# Mutating a minibinder against a winged helix-turn-helix regulator

Our target was a winged helix-turn-helix transcriptional regulator from Verrucomicrobiaceae, possibly a single domain of the full protein. The site on it was mostly helical, with alanines and valines lying among arginines, histidines, serines and a lysine.

Target sequence: MSSSSRPCPALIARQASVFKALAHPGRMAMVHALADGPLPATQLATIAGCTPPTASRHLAVLRVAGVLRDERRGQQVFYHLSYPCVLSFAECIEHTEPDHQSSTPCCA

The starting minibinder, 70 residues long: SGWMNANRQLVRERAGELRRFQEAVRGLSQDAREDRIFEWAKELAAELARRGVDVSPENVSALLITESPP

Predicted structure:
Amino acid sequence: MSSSSRPCPALIARQASVFKALAHPGRMAMVHALADGPLPATQLATIAGCTPPTASRHLAVLRVAGVLRDERRGQQVFYHLSYPCVLSFAECIEHTEPDHQSSTPCCA
Amino acid sequence: SGWMNANRQLVRERAGELRRFQEAVRGLSQDAREDRIFEWAKELAAELARRGVDVSPENVSALLITESPP
């Protein structure tokens, strides 16, 4: 069965969109913050070190790509990580850094 | 997305303007470039609103960042 191993162009395009969404340090910081559970936009803005309007734009980028989903809780919107495997990929990058004596912390 | 197809000529013209502008200011940081994309997204969203299309500028900007416009 050799025909099932190649991804279709639509899947490749979707994957590229996800990686474009993740290609910003503030957006990656938001993704890491969501590892411990859902958070409101105001907390994500603080964690990413950006203004509320900038955070709103970053969250839209992540949501449109499918990385996050939002959930209304009364007057607030909470964001959930839809792709927890993004954190597994980040962990893989961390574990393949061989020189820990000279490295700057990735998460600080 | 559906509104991009329904308004292809407008989207194509605005995206072409944005691409030429981005080439002219390639020295800008990623933050500055995405801010500029958002400013174009506000103009496109306003034009779409006049045509009865209800999209937020944040969603328009997000699609311009993550997808290739037509």

The binder's third helix met the target's A23, H24, R27 and R57, while its fourth lay across the target's A60, V61 and V64 and reached S17, A21 and R63. A script chose mutations, and each variant was compared with the baseline, the best design up to that point. Nothing was measured at the bench: all the structures and all the effects on binding were computed.

## E34Y

We begin in the binder's third helix, where E34 formed a salt bridge with the target's R27. With tyrosine there, predicted affinity increased, and this variant became the baseline. Y34 lay against the target's T54, R57 and H58. The binder's Q30 and D31 also switched hydrogen-bond partners, and its W3 reached the target's V64. The broad ring and these adjustments probably outweighed the lost charge pair.

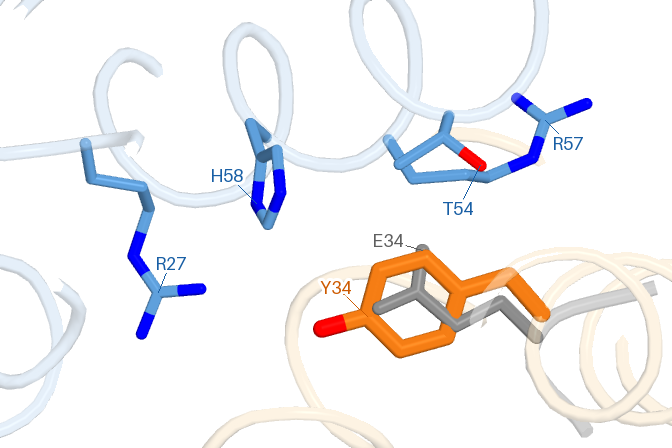
E34Y, with the old binder laid onto the new pose, the old side chain in gray, the new one in orange, and target residues R27, T54, R57 and H58 in blue. In every panel, a dashed line is a polar contact in that particular model; the text counts only contacts that most of the models share.

## T66L

Over in the fourth helix, T66 rested against the target's K20 and V61. Replacing it with leucine gave a variant predicted to bind far more weakly, so threonine stayed. No reliable bound arrangement emerged, which left no contacts to explain the loss.

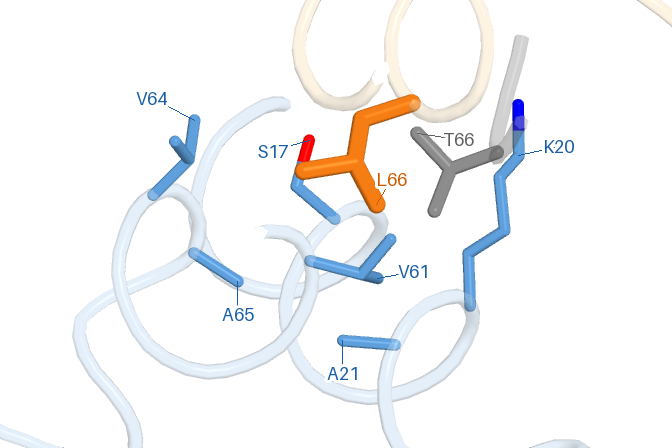
T66L beside target residues S17, K20, A21, V61, V64 and A65.

## N7V

N7, in the binder's first helix, had no lasting contact with the target. When it became valine, predicted affinity decreased, and the mutation was dropped. V7 made no steady contact either, although polar contacts along the third helix rearranged. The cause of the decrease was unclear.

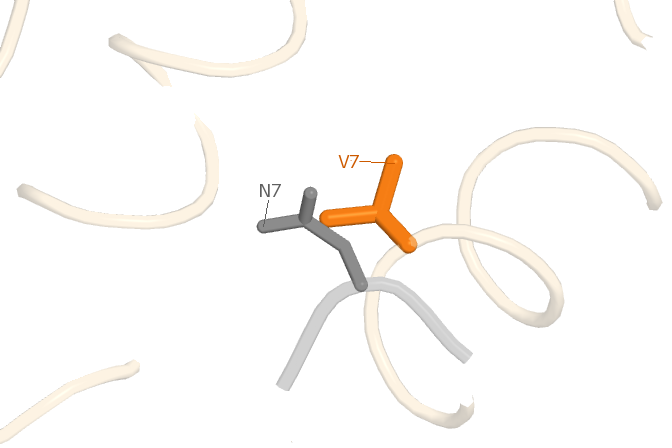
N7V, with no target residue near enough to be drawn.

## P69F

P69 sat in the loop at the binder's end, also without a regular partner on the target. The phenylalanine variant was predicted to bind better and was carried forward. F69 found no steady partner, and the only added contact was between the binder's Q30 and the target's T54. Removing proline may have freed the backbone, but the contacts did not settle the matter.

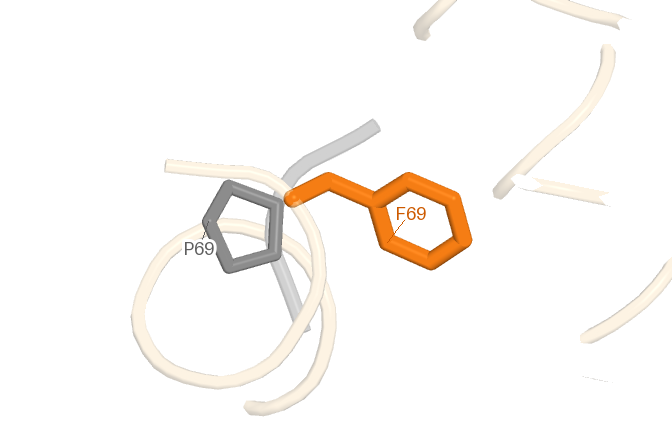
P69F, with no target residue within drawing distance.

## T66L with F69 present

Now T66L came up on the baseline containing F69, where threonine still touched the target's K20 and V61. Predicted affinity decreased, and the baseline stood. This time leucine could be placed, keeping both partners and adding the target's A21 and A65, while the binder's N59 lost contact with the target's V64. Notice that reaching more nonpolar surface was not enough.

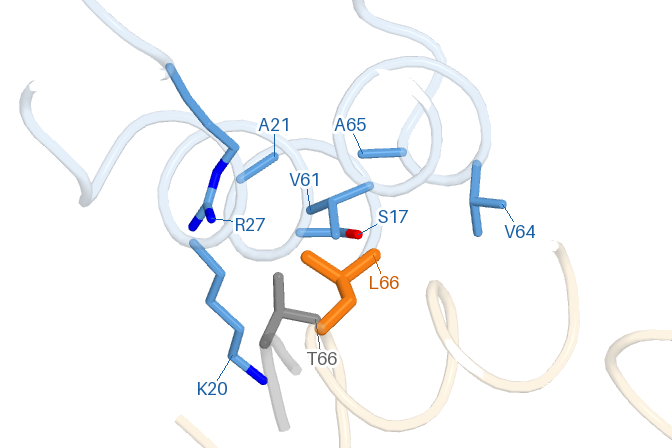
T66L among target residues K20, A21, V61, V64 and A65.

## N59T

In the fourth helix, N59 hydrogen-bonded to the target's R63 and leaned on its V64. With threonine instead, the binder was predicted to bind worse, so asparagine remained. T59 kept the valine contact but lost the hydrogen bond. Its short, branched side chain apparently offered the arginine nothing in exchange.

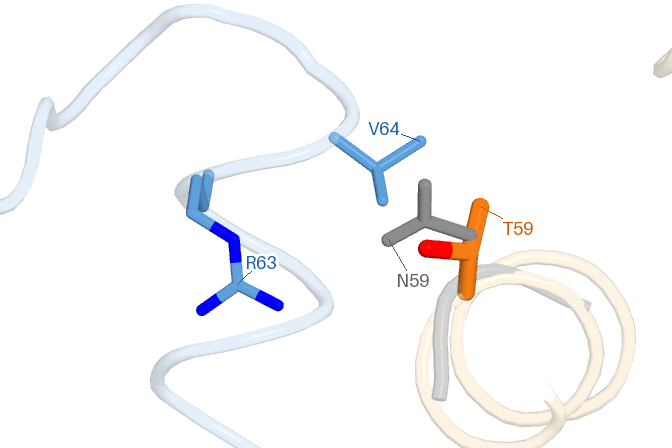
N59T next to target residues R63 and V64.

## Y34W, I65F and T66S

Here three mutations came together. The binder's Y34 had touched the target's T54, R57 and H58, while its I65 and T66 shared the target's V61, with T66 also reaching K20. Predicted affinity decreased sharply, and all three were discarded. The binder could not be placed with confidence. Larger rings may have crowded the interface, or serine may have left a gap, but no single mutation could be blamed.

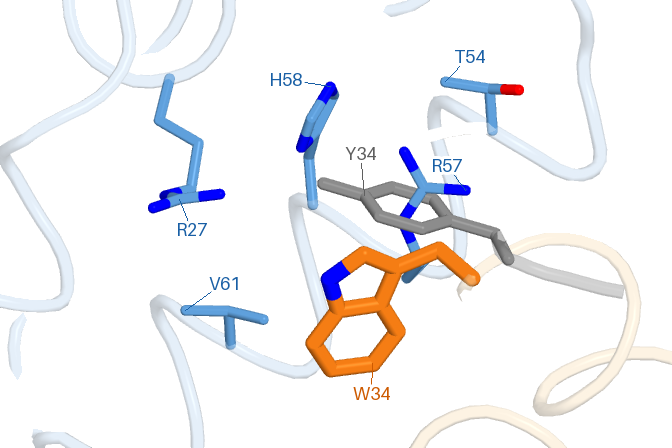
Y34W with target residues R27, T54, R57, H58 and V61.

## M4L, E58R and A62V

In the first helix, M4 grazed the target's V64. In the fourth, E58 brushed the target's A60 and R63, and A62 nestled against its A60, V61 and V64. Mutated at all three positions, the binder was predicted to bind far worse, and the baseline was kept. There was no dependable complex to inspect. Valine might have been too bulky for the alanine's space, and arginine might have been repelled by the target's own arginines.

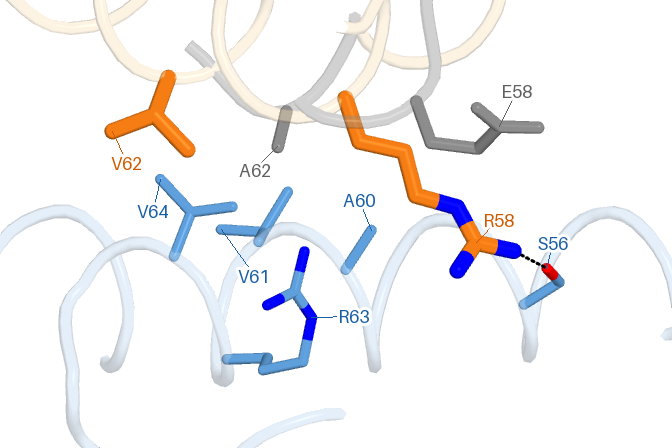
A62V and E58R facing target residues S56, A60, V61, R63 and V64.

## Y34E, T66L and S68Y

This variant replaced Y34, which lay against the target's T54, R57 and H58, and T66, which met its K20 and V61. It also changed S68, a fourth-helix residue with no steady partner. It was predicted to bind more tightly and became the baseline.

The binder shifted on the target. E34 regained its salt bridge to the target's R27, and the binder's Q30 and D31 again hydrogen-bonded to the target's A23 backbone and H24, respectively. L66 made a backbone hydrogen bond to the target's K20 and fitted among its K20, A21, V61, V64 and A65. Y68 had no lasting contact.

Remember that glutamate had lost to tyrosine, and leucine alone had lost to threonine. Perhaps the shifted position accommodated leucine better, but the credit belonged to the combination.

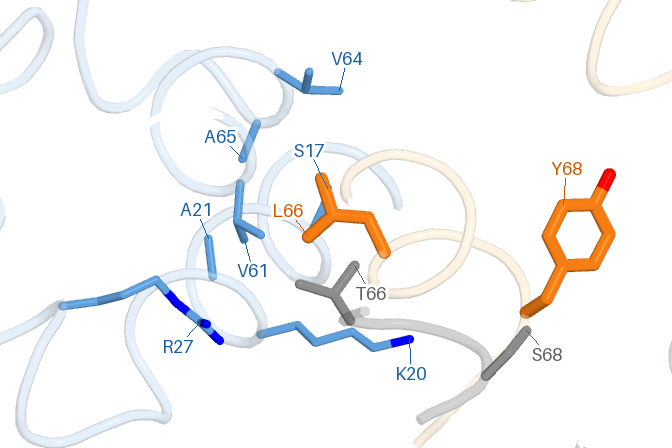
T66L and S68Y with target residues K20, A21, R27, V61, V64 and A65.

## E58D

The binder's E58 now lay along the target's S56 and R57. Shortening it to aspartate left predicted affinity about the same, and E58 was retained. D58 kept both contacts and added a hydrogen bond to the serine. Such a bond may gain little when water can serve the same groups.

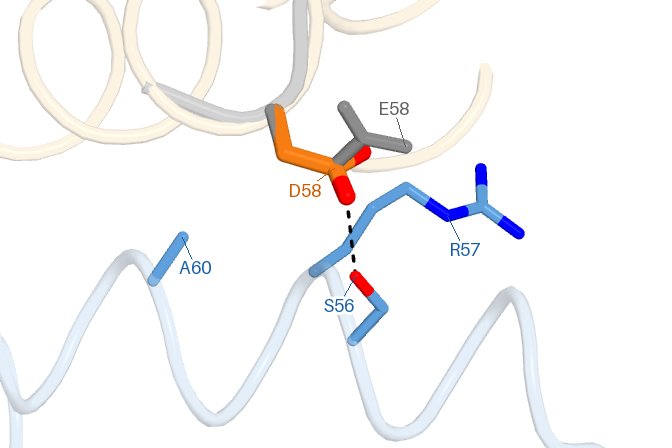
E58D near target residues S56, R57 and A60.

## E34Q

Back in the third helix, E34Q removed the charge paired with the target's R27 while roughly preserving the side chain's shape. The variant was predicted to bind more weakly and was set aside. Q34 still hydrogen-bonded to that arginine, suggesting that the charge contributed something beyond the hydrogen bond.

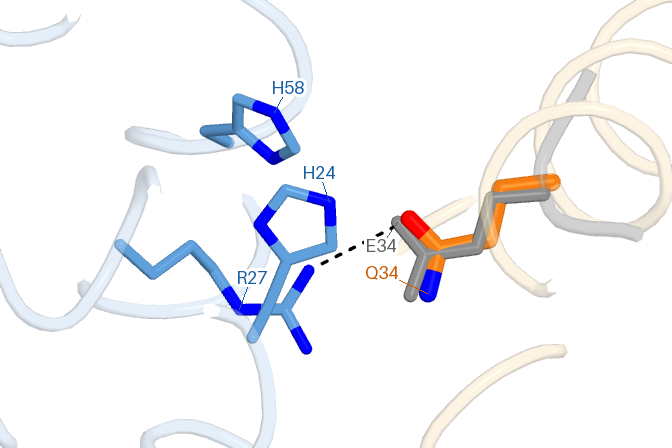
E34Q beside target residues H24, R27 and H58.

## D35H, A62E and I65Q

Before these mutations, the third helix's D35 formed a salt bridge with the target's R57. The binder's A62 sat against the target's A60, V61 and V64, and its I65 lightly touched the target's K20 and V61. A large decrease in predicted affinity followed, and none was kept. No trustworthy binding mode was found. Pushing glutamate onto a nonpolar patch was one plausible cause, and removing the aspartate's charge was another.

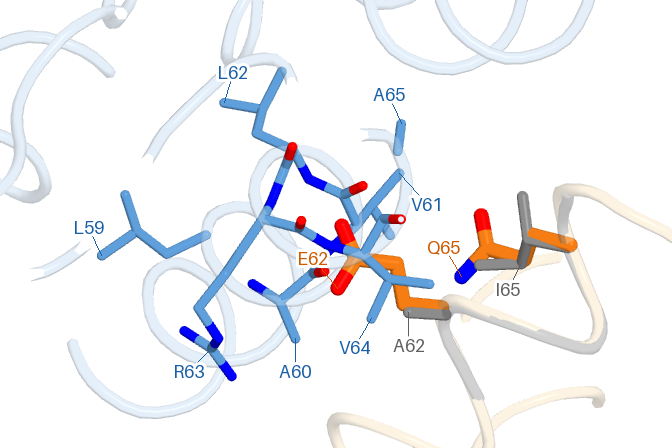
A62E and I65Q, laid onto the earlier design's pose, with target residues including A60, V61, V64 and A65.

## E34R, F38N and I65M

This set altered the binder's E34, paired with the target's R27; its third-helix F38, resting on the target's R57; and its I65, skimming the target's K20 and V61. The variant was predicted to bind much more weakly, leaving the baseline in place. Its position on the target was uncertain. Arginine facing arginine could have been repulsive, though the loss of the phenyl ring or the change to methionine could also have mattered.

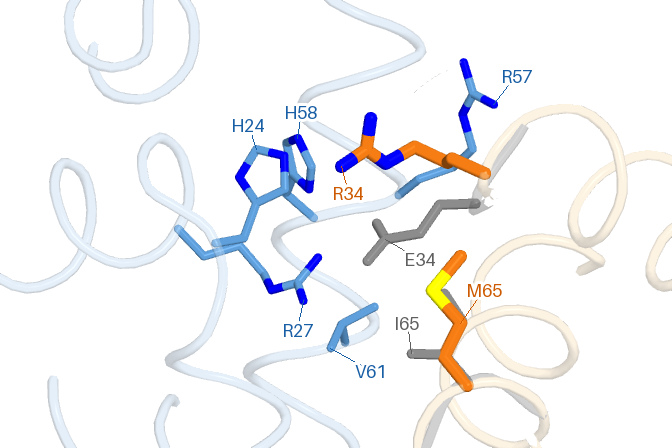
E34R and I65M, laid onto the earlier design's pose, with target residues H24, R27, R57, H58 and V61.

## N59Y

Next, tyrosine replaced the binder's N59, the hydrogen-bond partner of the target's R63. Predicted affinity was essentially unchanged, and asparagine stayed. Y59 lay against the target's R63 and V64. Unlike threonine, it stayed in touch with the arginine, which may have compensated for the missing bond.

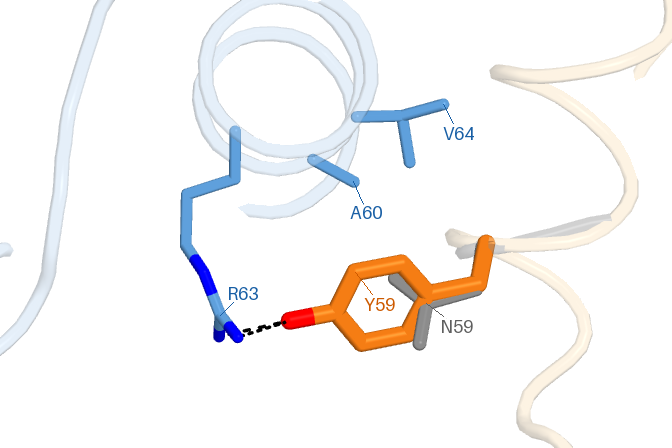
N59Y with target residues A60, R63 and V64.

## A62Y

What about the binder's A62 on its own? Its methyl group faced the target's A60, V61 and V64. With tyrosine there, predicted affinity decreased steeply, and the mutation was rejected. No convincing complex emerged. The helices probably approached too closely to admit a ring, consistent with the variants that carried valine or glutamate here.

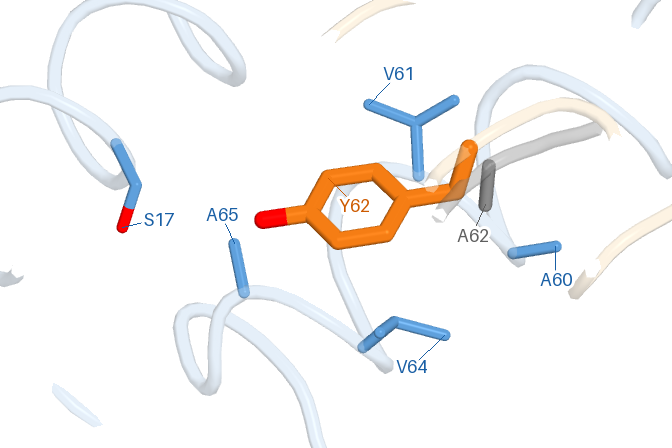
A62Y among target residues S17, A60, V61, V64 and A65.

## S61N

One position earlier in the binder, S61 had no consistent target contact. The asparagine variant was predicted to bind about as well and was not adopted. N61 only grazed the target's R57, presumably too lightly to matter.

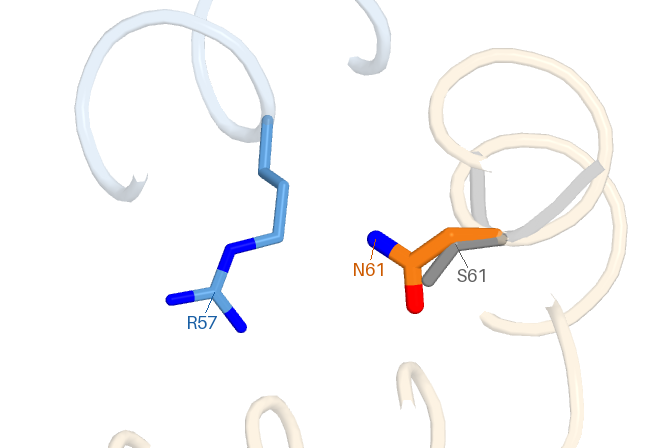
S61N and target residue R57.

## F21V, N59D and L66I

Of these binder positions, F21 in the second helix had no steady target partner, and N59 hydrogen-bonded to the target's R63. L66 occupied the patch formed by the target's K20, A21, V61, V64 and A65. Predicted affinity hardly moved, so the baseline held.

V21 made no lasting contact, D59 formed a salt bridge with the target's R63, and the binder's L63 met the target's V64. I66 kept the backbone hydrogen bond to the target's K20 and touched its S17, V64 and A65, but lost A21 and V61. Gains and losses may have cancelled.

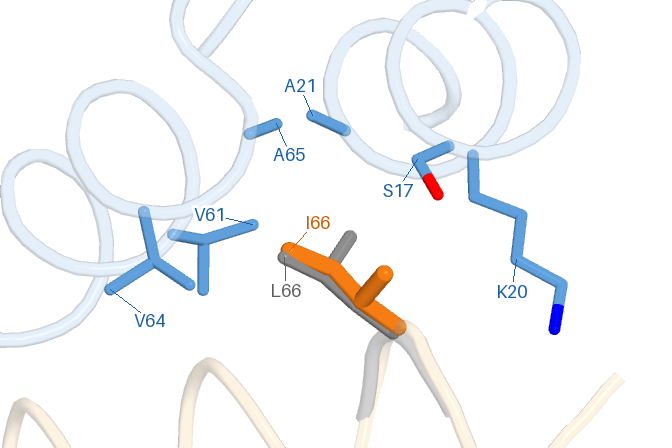
L66I beside target residues S17, K20, A21, V61, V64 and A65.

## E34L

Leucine then replaced the binder's E34, the salt-bridge partner of the target's R27. This variant was predicted to bind worse, and glutamate remained. L34 touched the target's R57 and H58, as tyrosine had on an earlier baseline, but missed T54. Its smaller surface probably could not repay the lost salt bridge.

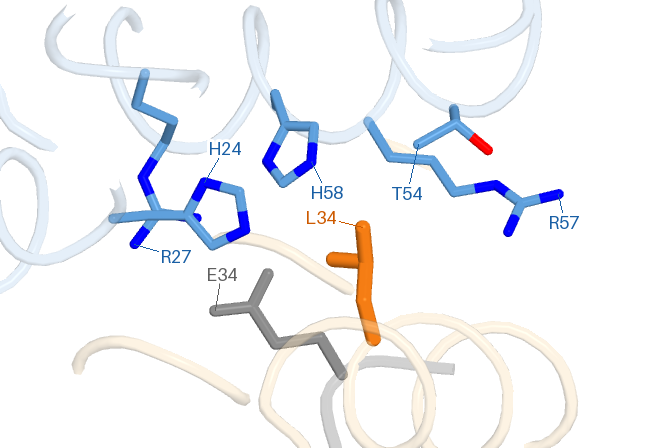
E34L with target residues H24, R27, T54, R57 and H58.

## T66L, S68Y and P69F together

The best design overall was the baseline established by Y34E, T66L and S68Y. Since position 34 had returned to glutamate, it differed from the start only by T66L, S68Y and P69F. It was predicted to bind far more tightly than the starting design, with a confidently modelled interface in which F69 also made a backbone hydrogen bond to the target's K20.

Final sequence: SGWMNANRQLVRERAGELRRFQEAVRGLSQDAREDRIFEWAKELAAELARRGVDVSPENVSALLILEYFP

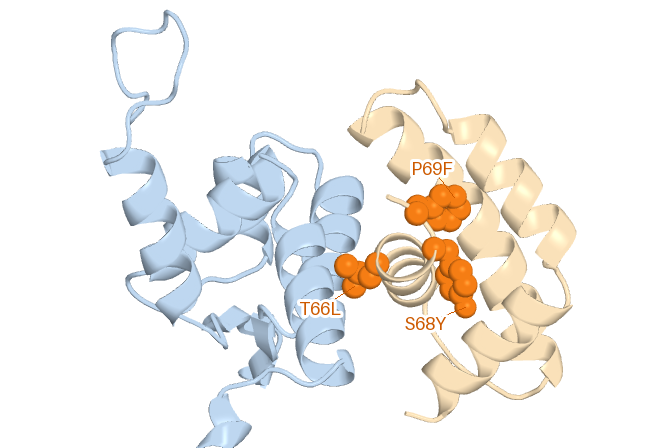
The whole final complex, with the target in pale blue, the binder in pale orange and the side chains changed by T66L, S68Y and P69F as orange spheres.

So what did this target want? Along the binder's third helix, the predictions favored a largely polar face, with Q30 and D31 at the target's A23 and H24, and D35 and F38 at its R57, although none of these was mutated alone. Binder position 34 suited a glutamate paired with the target's R27 or, on the starting design, a tyrosine. Glutamine and leucine were poorer choices.

Along the fourth helix, the predictions favored a small alanine at position 62 against the target's A60, V61 and V64, and a residue at 59 able to engage the target's R63. Leucine at 66 covered the patch around the target's K20 and A21, but was favored only when introduced with Y34E and S68Y. The clearest thing to avoid was bulk at binder position 62. Positive charges facing the target's arginines also looked unfavorable, though that evidence came only from combined mutations.